The target is a DUF4174 domain-containing protein from Microbulbifer.

Target sequence: MRKFIFFIMIIFTSHTLIAEEDTVNNLNGFQWKNRILLLNNPTKAPETMQSLLKLGPQFAERNLLWFVFTKGNIETNYPGKITSDFGTNIKEKFFKGDGEQVVLIGKDGGVKYRSVKYAPREIFRRIDSMPMRQQEAQDNSSP

Starting minibinder: SFAEFRRIYEEAKALGRRYEAGDGSPGEQEEIFFQILRDLIQLQRLYNRMPSSERQRLLQELRREDPELIS

Predicted complex (target, then binder):
């Protein structure tokens, strides 16, 4: 129960992820609302999922949705539902082959960063260097 | 909703007990762990969509019901 206690208390970290709850089959509806992080076949999937959960407030602050593709499954912090063809549509458009891949998509819908390894510090650094993100942070801290 | 949170919370607790019992194959244990993570993600989402007063009431109730889990 102690390991479970550690995980369950994470859910009480206050933050707001702004996202609609529609059923979606692609990423088009997220344009100008959310940044997207796509992860294909992470080598250390349990550790990756734990990181994504622990970093929930940091993702929410950046309007960052994530989708993790493992064999036969798609995991996400998106509060709505995805269709059965969502995975195929994303893989065809954004992934090259079945290897471990990380793709960061900006609010404009464009790919901003690709890697072969999940590295949350680098992902946040890239987002935080974007002009739209710098404006958001300035507006939030402005009186 | 509050009711949806409670349903998933009870599911996560049951999965946690199964995971800690350790009786499945390594593949079965990994699947239980992933299901727990999925449930915790949903609980975090539901909790953070609640008004502040509802979150406070929920925590108060859970602390009373499950003091070993909720600090």
């Amino acid at each position: 129960m102690r390991k479970f206690i550690f995980f369950i208390m994470i859910i009480f970290t206050s933050h707001t992820l702004i996202a609609e709850e529609d059923t979606v089959n692609n990423l088009n509806g997220f344009q100008w609302k959310n940044r997207i992080l796509l992860l294909n076949n992470p080598t250390k999937a349990p550790e990756t999922m734990q990181s994504l959960l622990k970093l929930g407030p940091q993702f929410a602050e950046r309007n960052l949705l994530w989708f993790v593709f493992t064999k036969g499954n798609i995991e996400t912090n998106y509060p709505g539902k995805i269709t059965s063809d969502f995975g195929t549509n994303i893989k065809e458009k954004f992934f090259k082959g079945d290897g471990e891949q990380v793709v960061l998509i900006g609010k404009d819908g464009g790919v901003k960063y690709r890697s072969v390894k999940y590295a949350p510090r680098e992902i946040f650094r890239r987002i935080d260097s974007m002009p739209m993100r710098q404006q958001e942070a300035q507006d939030n801290s402005s009186p | 909703s509050f009711a949806e949170f409670r349903r998933i919370y009870e599911e996560a607790k049951a999965l946690g007990r199964r995971y800690e019992a350790g009786d499945g194959s390594p593949g079965e244990q990994e699947e239980i762990f992933f299901q727990i993570l999925r449930d915790l993600i949903q609980l975090q989402r539901l909790y953070n969509r609640m008004p502040s007063s509802e979150r406070q009431r929920l925590l108060q109730e859970l602390r009373r019901e499950d003091p070993e889990l909720i600090s």

Every structure and every effect on binding described here is computed, not measured.

Q: Would the variant with R to K at binder position 45 be predicted to bind better or worse than the starting design?

A: Better, and it becomes the current lead. On helix 2, R45 hydrogen-bonds to the backbone of target P79. Lysine instead bonds to the backbone of target T76 and Y78 and rests against N77, so its shorter side chain may suit this loop.

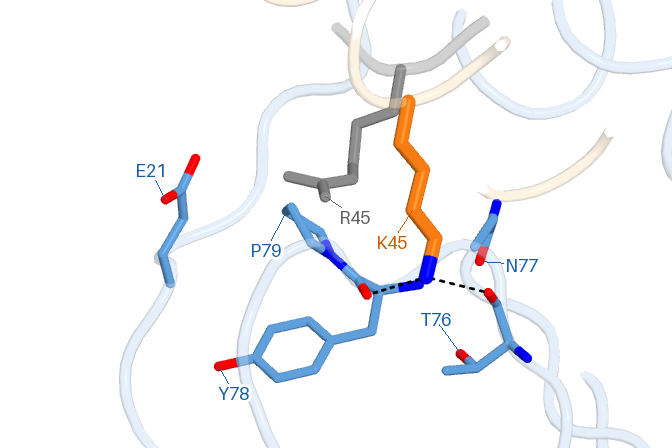
R to K at position 45, with the old side chain gray, the new one orange, and target residues including T76, N77, Y78 and P79 blue. The close-ups each come from a single predicted structure, whose polar contacts are dashed; some don't hold up in repeat predictions, and the text doesn't count them.

Q: How should a variant with E to Y at 30, F to A at 33, Q to S at 44 and I to V at 70 rank in predicted binding?

A: Above the current lead, so all four carry forward. On helix 2, Y30 gains contact with target P46, A33 keeps P46 but loses F7, and S44 gives up hydrogen bonds to the target backbone. In the binder's tail, V70 keeps target F12 but loses M9. An aromatic ring against proline is a plausible gain, but no mutation is isolated.

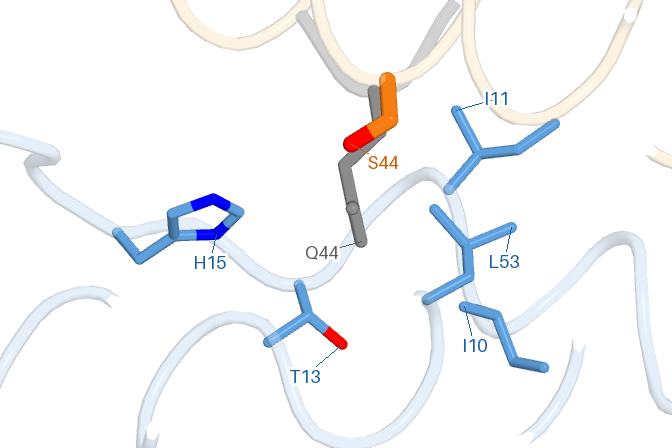
Q to S at position 44, beside target I10, I11, H15 and L53.

Q: Briefly: L to F at 69 and predicted binding?

A: Impairs it, so leucine stays. This tail residue trades target F4 and I5 for F6, suggesting that the rigid ring fits poorly where leucine sits.

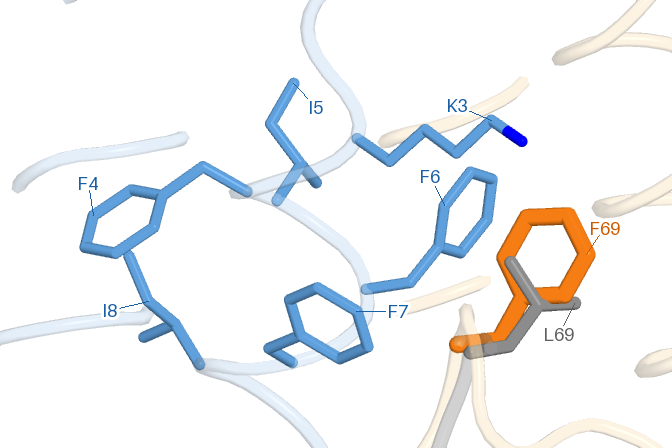
L to F at position 69, beside target F4, I5 and F6.

Q: Does E to D at 20 make this a better or a worse binder in the prediction?

A: Neither; it stays comparable and is not kept. On helix 1, E20 lies against target F4, whereas aspartate hydrogen-bonds to the backbone of M1 and F4. Binder Y19 and S44 also gain contacts, yet these additions bring no clear benefit.

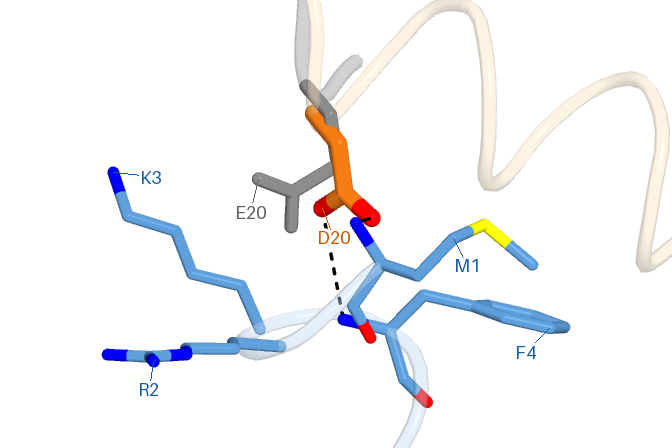
E to D at position 20, beside target M1 through F4.

Q: Is combining G to A at 16, Y to R at 30, L to I at 40 and R to A at 49 bad news for predicted binding?

A: Yes, very bad news, and the current lead stands. The variant cannot be placed reliably, so its contacts are unknown. In the lead, G16 grazes target F4, Y30 covers P46, L40 sits among F7, I8, I11 and L53, and R49 forms a salt bridge with E21. Disturbing any of these could contribute.

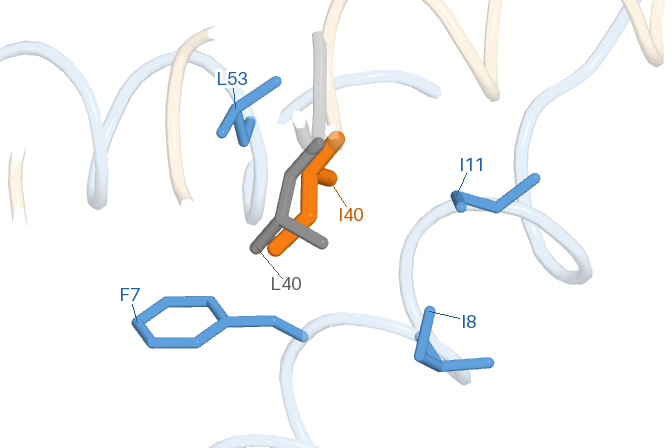
L to I at position 40, with target F7, I8, I11 and L53.

Q: Would E to D at 20 together with F to Y at 34 be expected to bind better or worse?

A: Better, and both join the current lead. On helix 2, Y34 keeps the ring's contacts with target M49 and T70 and adds hydrogen bonds to T70 and N73. D20 bonds to the backbone of target F4. Since D20 alone makes little difference, the new hydroxyl probably drives the gain, though the two may cooperate.

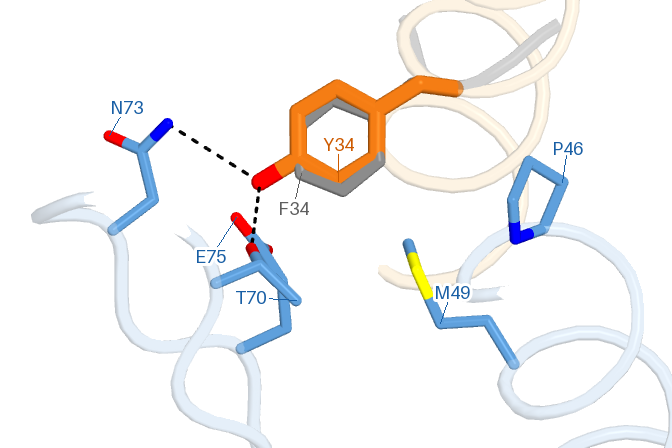
F to Y at position 34, beside target M49, T70 and N73.

Q: Where should L to K at 59 rank in computed binding?

A: Level with the current lead, which is retained. Both side chains reach target F12 from helix 3, lysine presumably through its hydrocarbon stem. Binder S44 loses touch with target I11 at no evident cost.

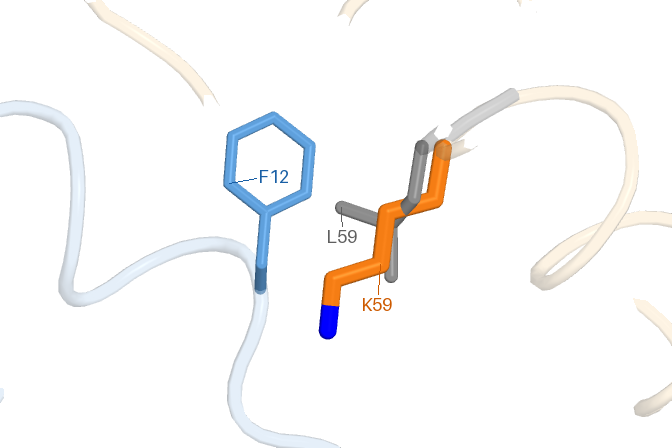
L to K at position 59, beside target F12.

Q: Briefly: Y to F at 47 and modelled binding?

A: No real effect, and tyrosine stays. This helix 2 ring keeps target F12 and loses S14, so its hydroxyl appears dispensable.

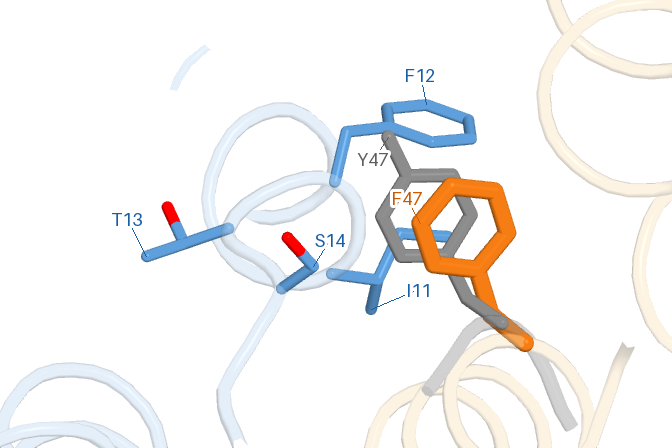
Y to F at position 47, beside target F12 and S14.

Q: Do G to Q at 16 and S to R at 44 make a better or a worse predicted binder?

A: Neither, and the lead is unchanged. On helix 1, Q16 meets target F4 and bonds to the backbone of M1, while R44 hydrogen-bonds to target H15 and the backbone of I10. Losses elsewhere may offset this: binder D20 and N48 give up their bonds to the target backbone, and L40 leaves target I8.

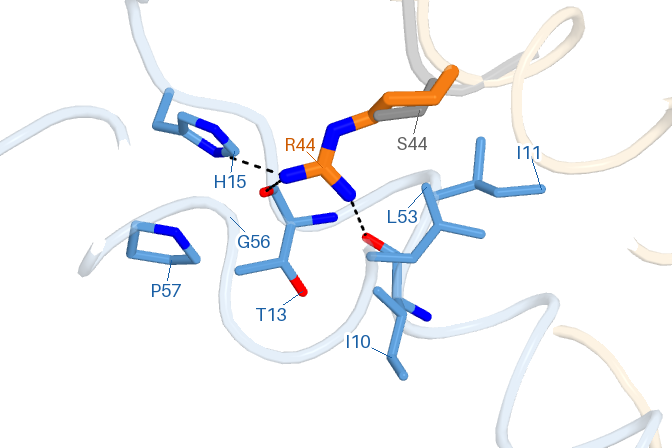
S to R at position 44, beside target I10, I11, H15 and L53.

Q: Are Y to V at 30 and K to L at 45 bad news for expected binding?

A: Yes, the variant fares far worse and is dropped. No dependable complex emerges. Valine lacks the ring and hydroxyl that Y30 offers target P46 and A45, and leucine cannot reproduce the hydrogen bonds from K45 to target T76 and Y78. Either loss could matter.

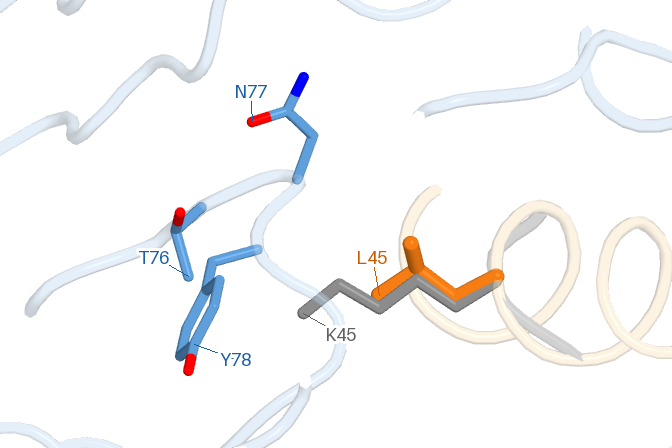
K to L at position 45, laid onto the earlier design's pose beside target T76, N77 and Y78.

Q: Would Y to D at 30 with R to K at 55 be predicted to bind better or worse?

A: Worse, so neither is kept. D30 loses the bond to the backbone of target A45 and only skims P46, and binder Y34 loses its bond to target T70. On helix 3, K55 gains a hydrogen bond to target S14, apparently too little to compensate.

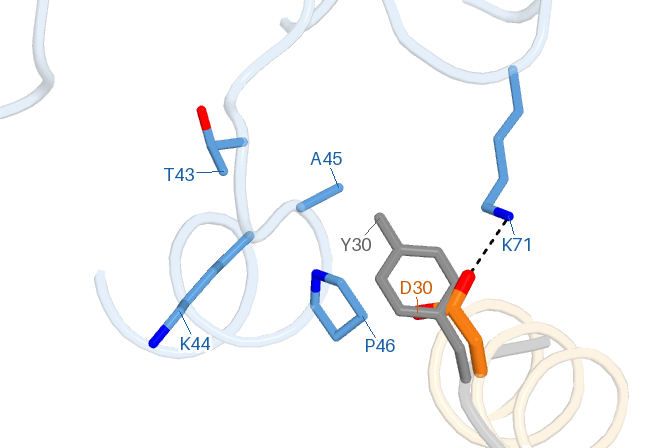
Y to D at position 30, beside target K44, A45 and P46.

Q: How should D to E at 20, Y to S at 34, R to H at 49 and L to F at 69 together rank in modelled binding?

A: Far below the current lead, which stays. The binder's placement becomes uncertain. Serine is probably too short to span target M49, T70 and N73 as Y34 does, and F69 has already fared worse alone, but the four effects cannot be separated.

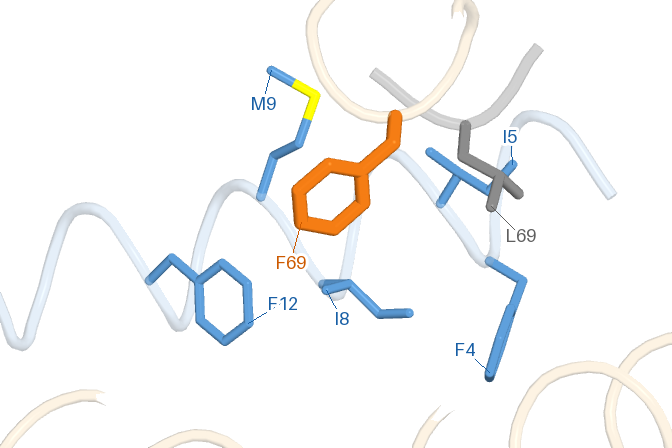
L to F at position 69, with target F4, I5, I8, M9 and F12.

Q: Briefly: Y to F at 19 plus Y to E at 34, and predicted binding?

A: The pair impairs it severely and is discarded. There is no trustworthy arrangement to inspect. In the lead, Y19 on helix 1 only brushes target R2 and K3, so the likelier cause is exchanging the Y34 ring for a charge beside target M49.

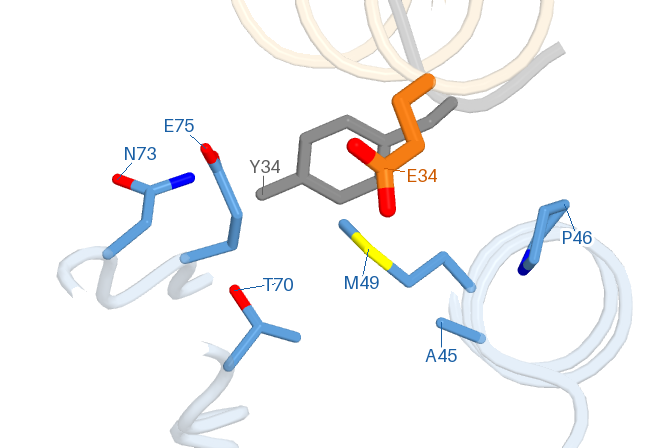
Y to E at position 34, with target M49, T70, N73 and E75.

Q: Does L to K at 37 give a better or a worse binder, as computed?

A: A much worse one, so leucine remains. From the middle of helix 2, L37 nestles against target P46, M49 and Q50. The variant finds no reliable position, plausibly because burying a charge in this largely nonpolar patch is costly.

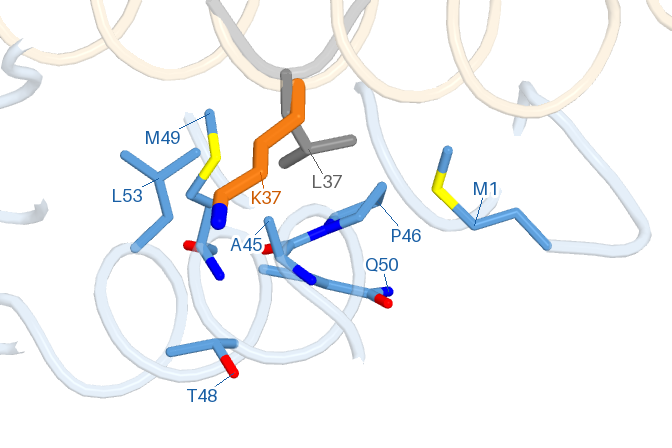
L to K at position 37, laid onto the earlier design's pose beside target P46, M49 and Q50.

Q: Are Y to L at 30 and R to V at 55 bad news for predicted binding?

A: Yes, by a wide margin, and the lead holds. L30 still touches target P46 but loses the bond to A45, while V55 makes no lasting contact. Binder Y34 also loses its hydrogen bonds to target T70 and N73, hinting that Y30 helps position it.

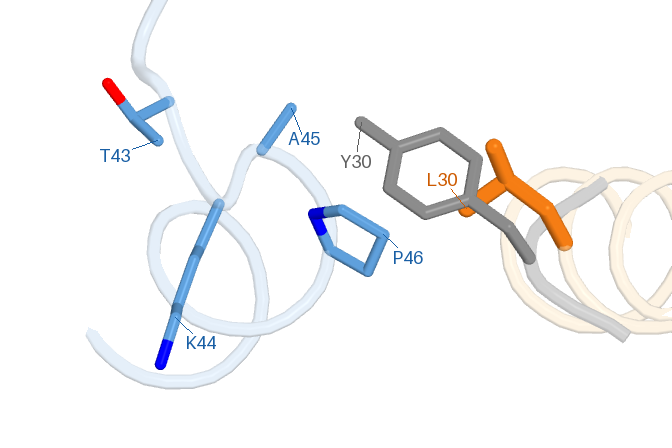
Y to L at position 30, beside target A45 and P46.

Q: Would Y to H at 34 with R to K at 38 be expected to bind better or worse?

A: Worse, and neither carries forward. H34 contacts target P46, M49 and T70 without tyrosine's hydrogen bonds. One helical turn along, K38 touches target E75 but loses the salt bridge. Both replacements may be too short to reach their polar partners.

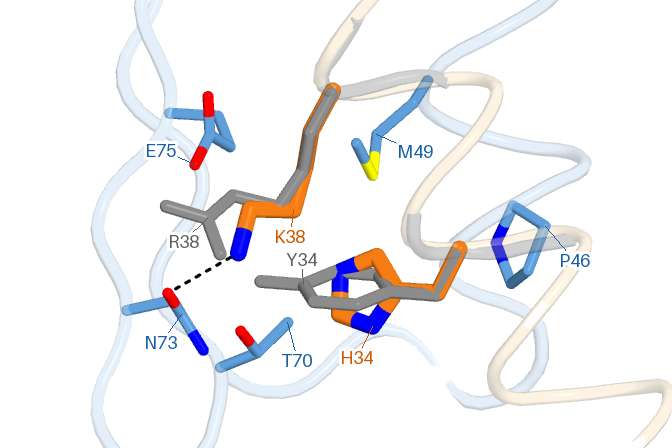
Y to H at position 34 and R to K at position 38, beside target M49, T70, N73 and E75.

Q: Where should G to Q at 16, L to V at 37, I to V at 41 and N to G at 48 rank in predicted binding?

A: Level with the current lead, which is kept. The binder shifts on the target. V37 retains target P46 and M49, V41 retains L53 and W66, and G48 loses the bond to the backbone of H15. New hydrogen bonds from Q16 to the backbone of target F4 and I5, and a salt bridge from D20 to target K3, may balance the losses.

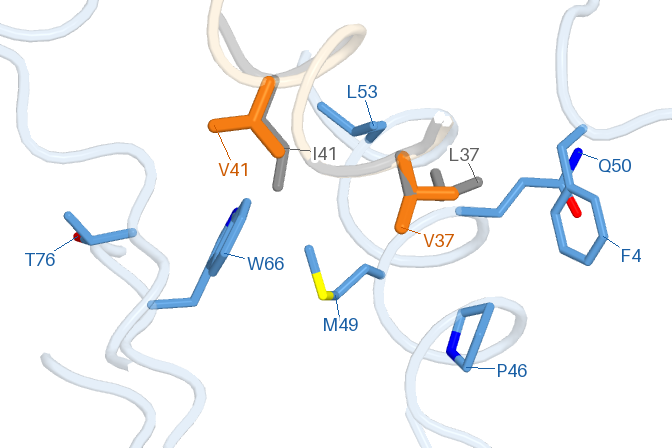
L to V at position 37 and I to V at position 41, beside target P46, M49, L53 and W66.

The best design comes from the sixth variant and differs from the start by carrying D20, Y30, A33, Y34, S44, K45 and V70. It is predicted to bind far better than the starting design, with a confidently modelled interface.

Final sequence: SFAEFRRIYEEAKALGRRYDAGDGSPGEQYEIAYQILRDLIQLSKLYNRMPSSERQRLLQELRREDPELVS

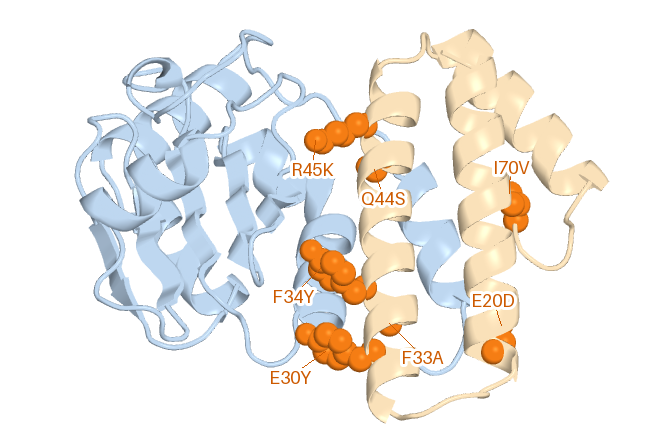
The final complex, with the target pale blue, the binder pale orange, and side chains that differ from the start as orange spheres.

The predictions favor a binder whose helix 2 carries the interface, with nonpolar side chains at 37, 40 and 41 against target F7, I8, I11, P46, M49, L53 and W66. Around that core they favor polar groups with the right reach: lysine at 45 for the backbone of target T76 and Y78, and tyrosine at 34 for T70 and N73. Tyrosine at 30, facing target A45 and P46, and arginine at 38, facing E75, also look preferable, though that evidence comes from combined mutations.

Near target F12 there is more freedom, with phenylalanine tolerated at binder position 47 and lysine at 59. The predictions argue against lysine at 37, phenylalanine at 69, and combinations that replace the tyrosine at 30 or 34. Added hydrogen bonds do not reliably improve predicted binding, so each is best weighed against the contacts it displaces.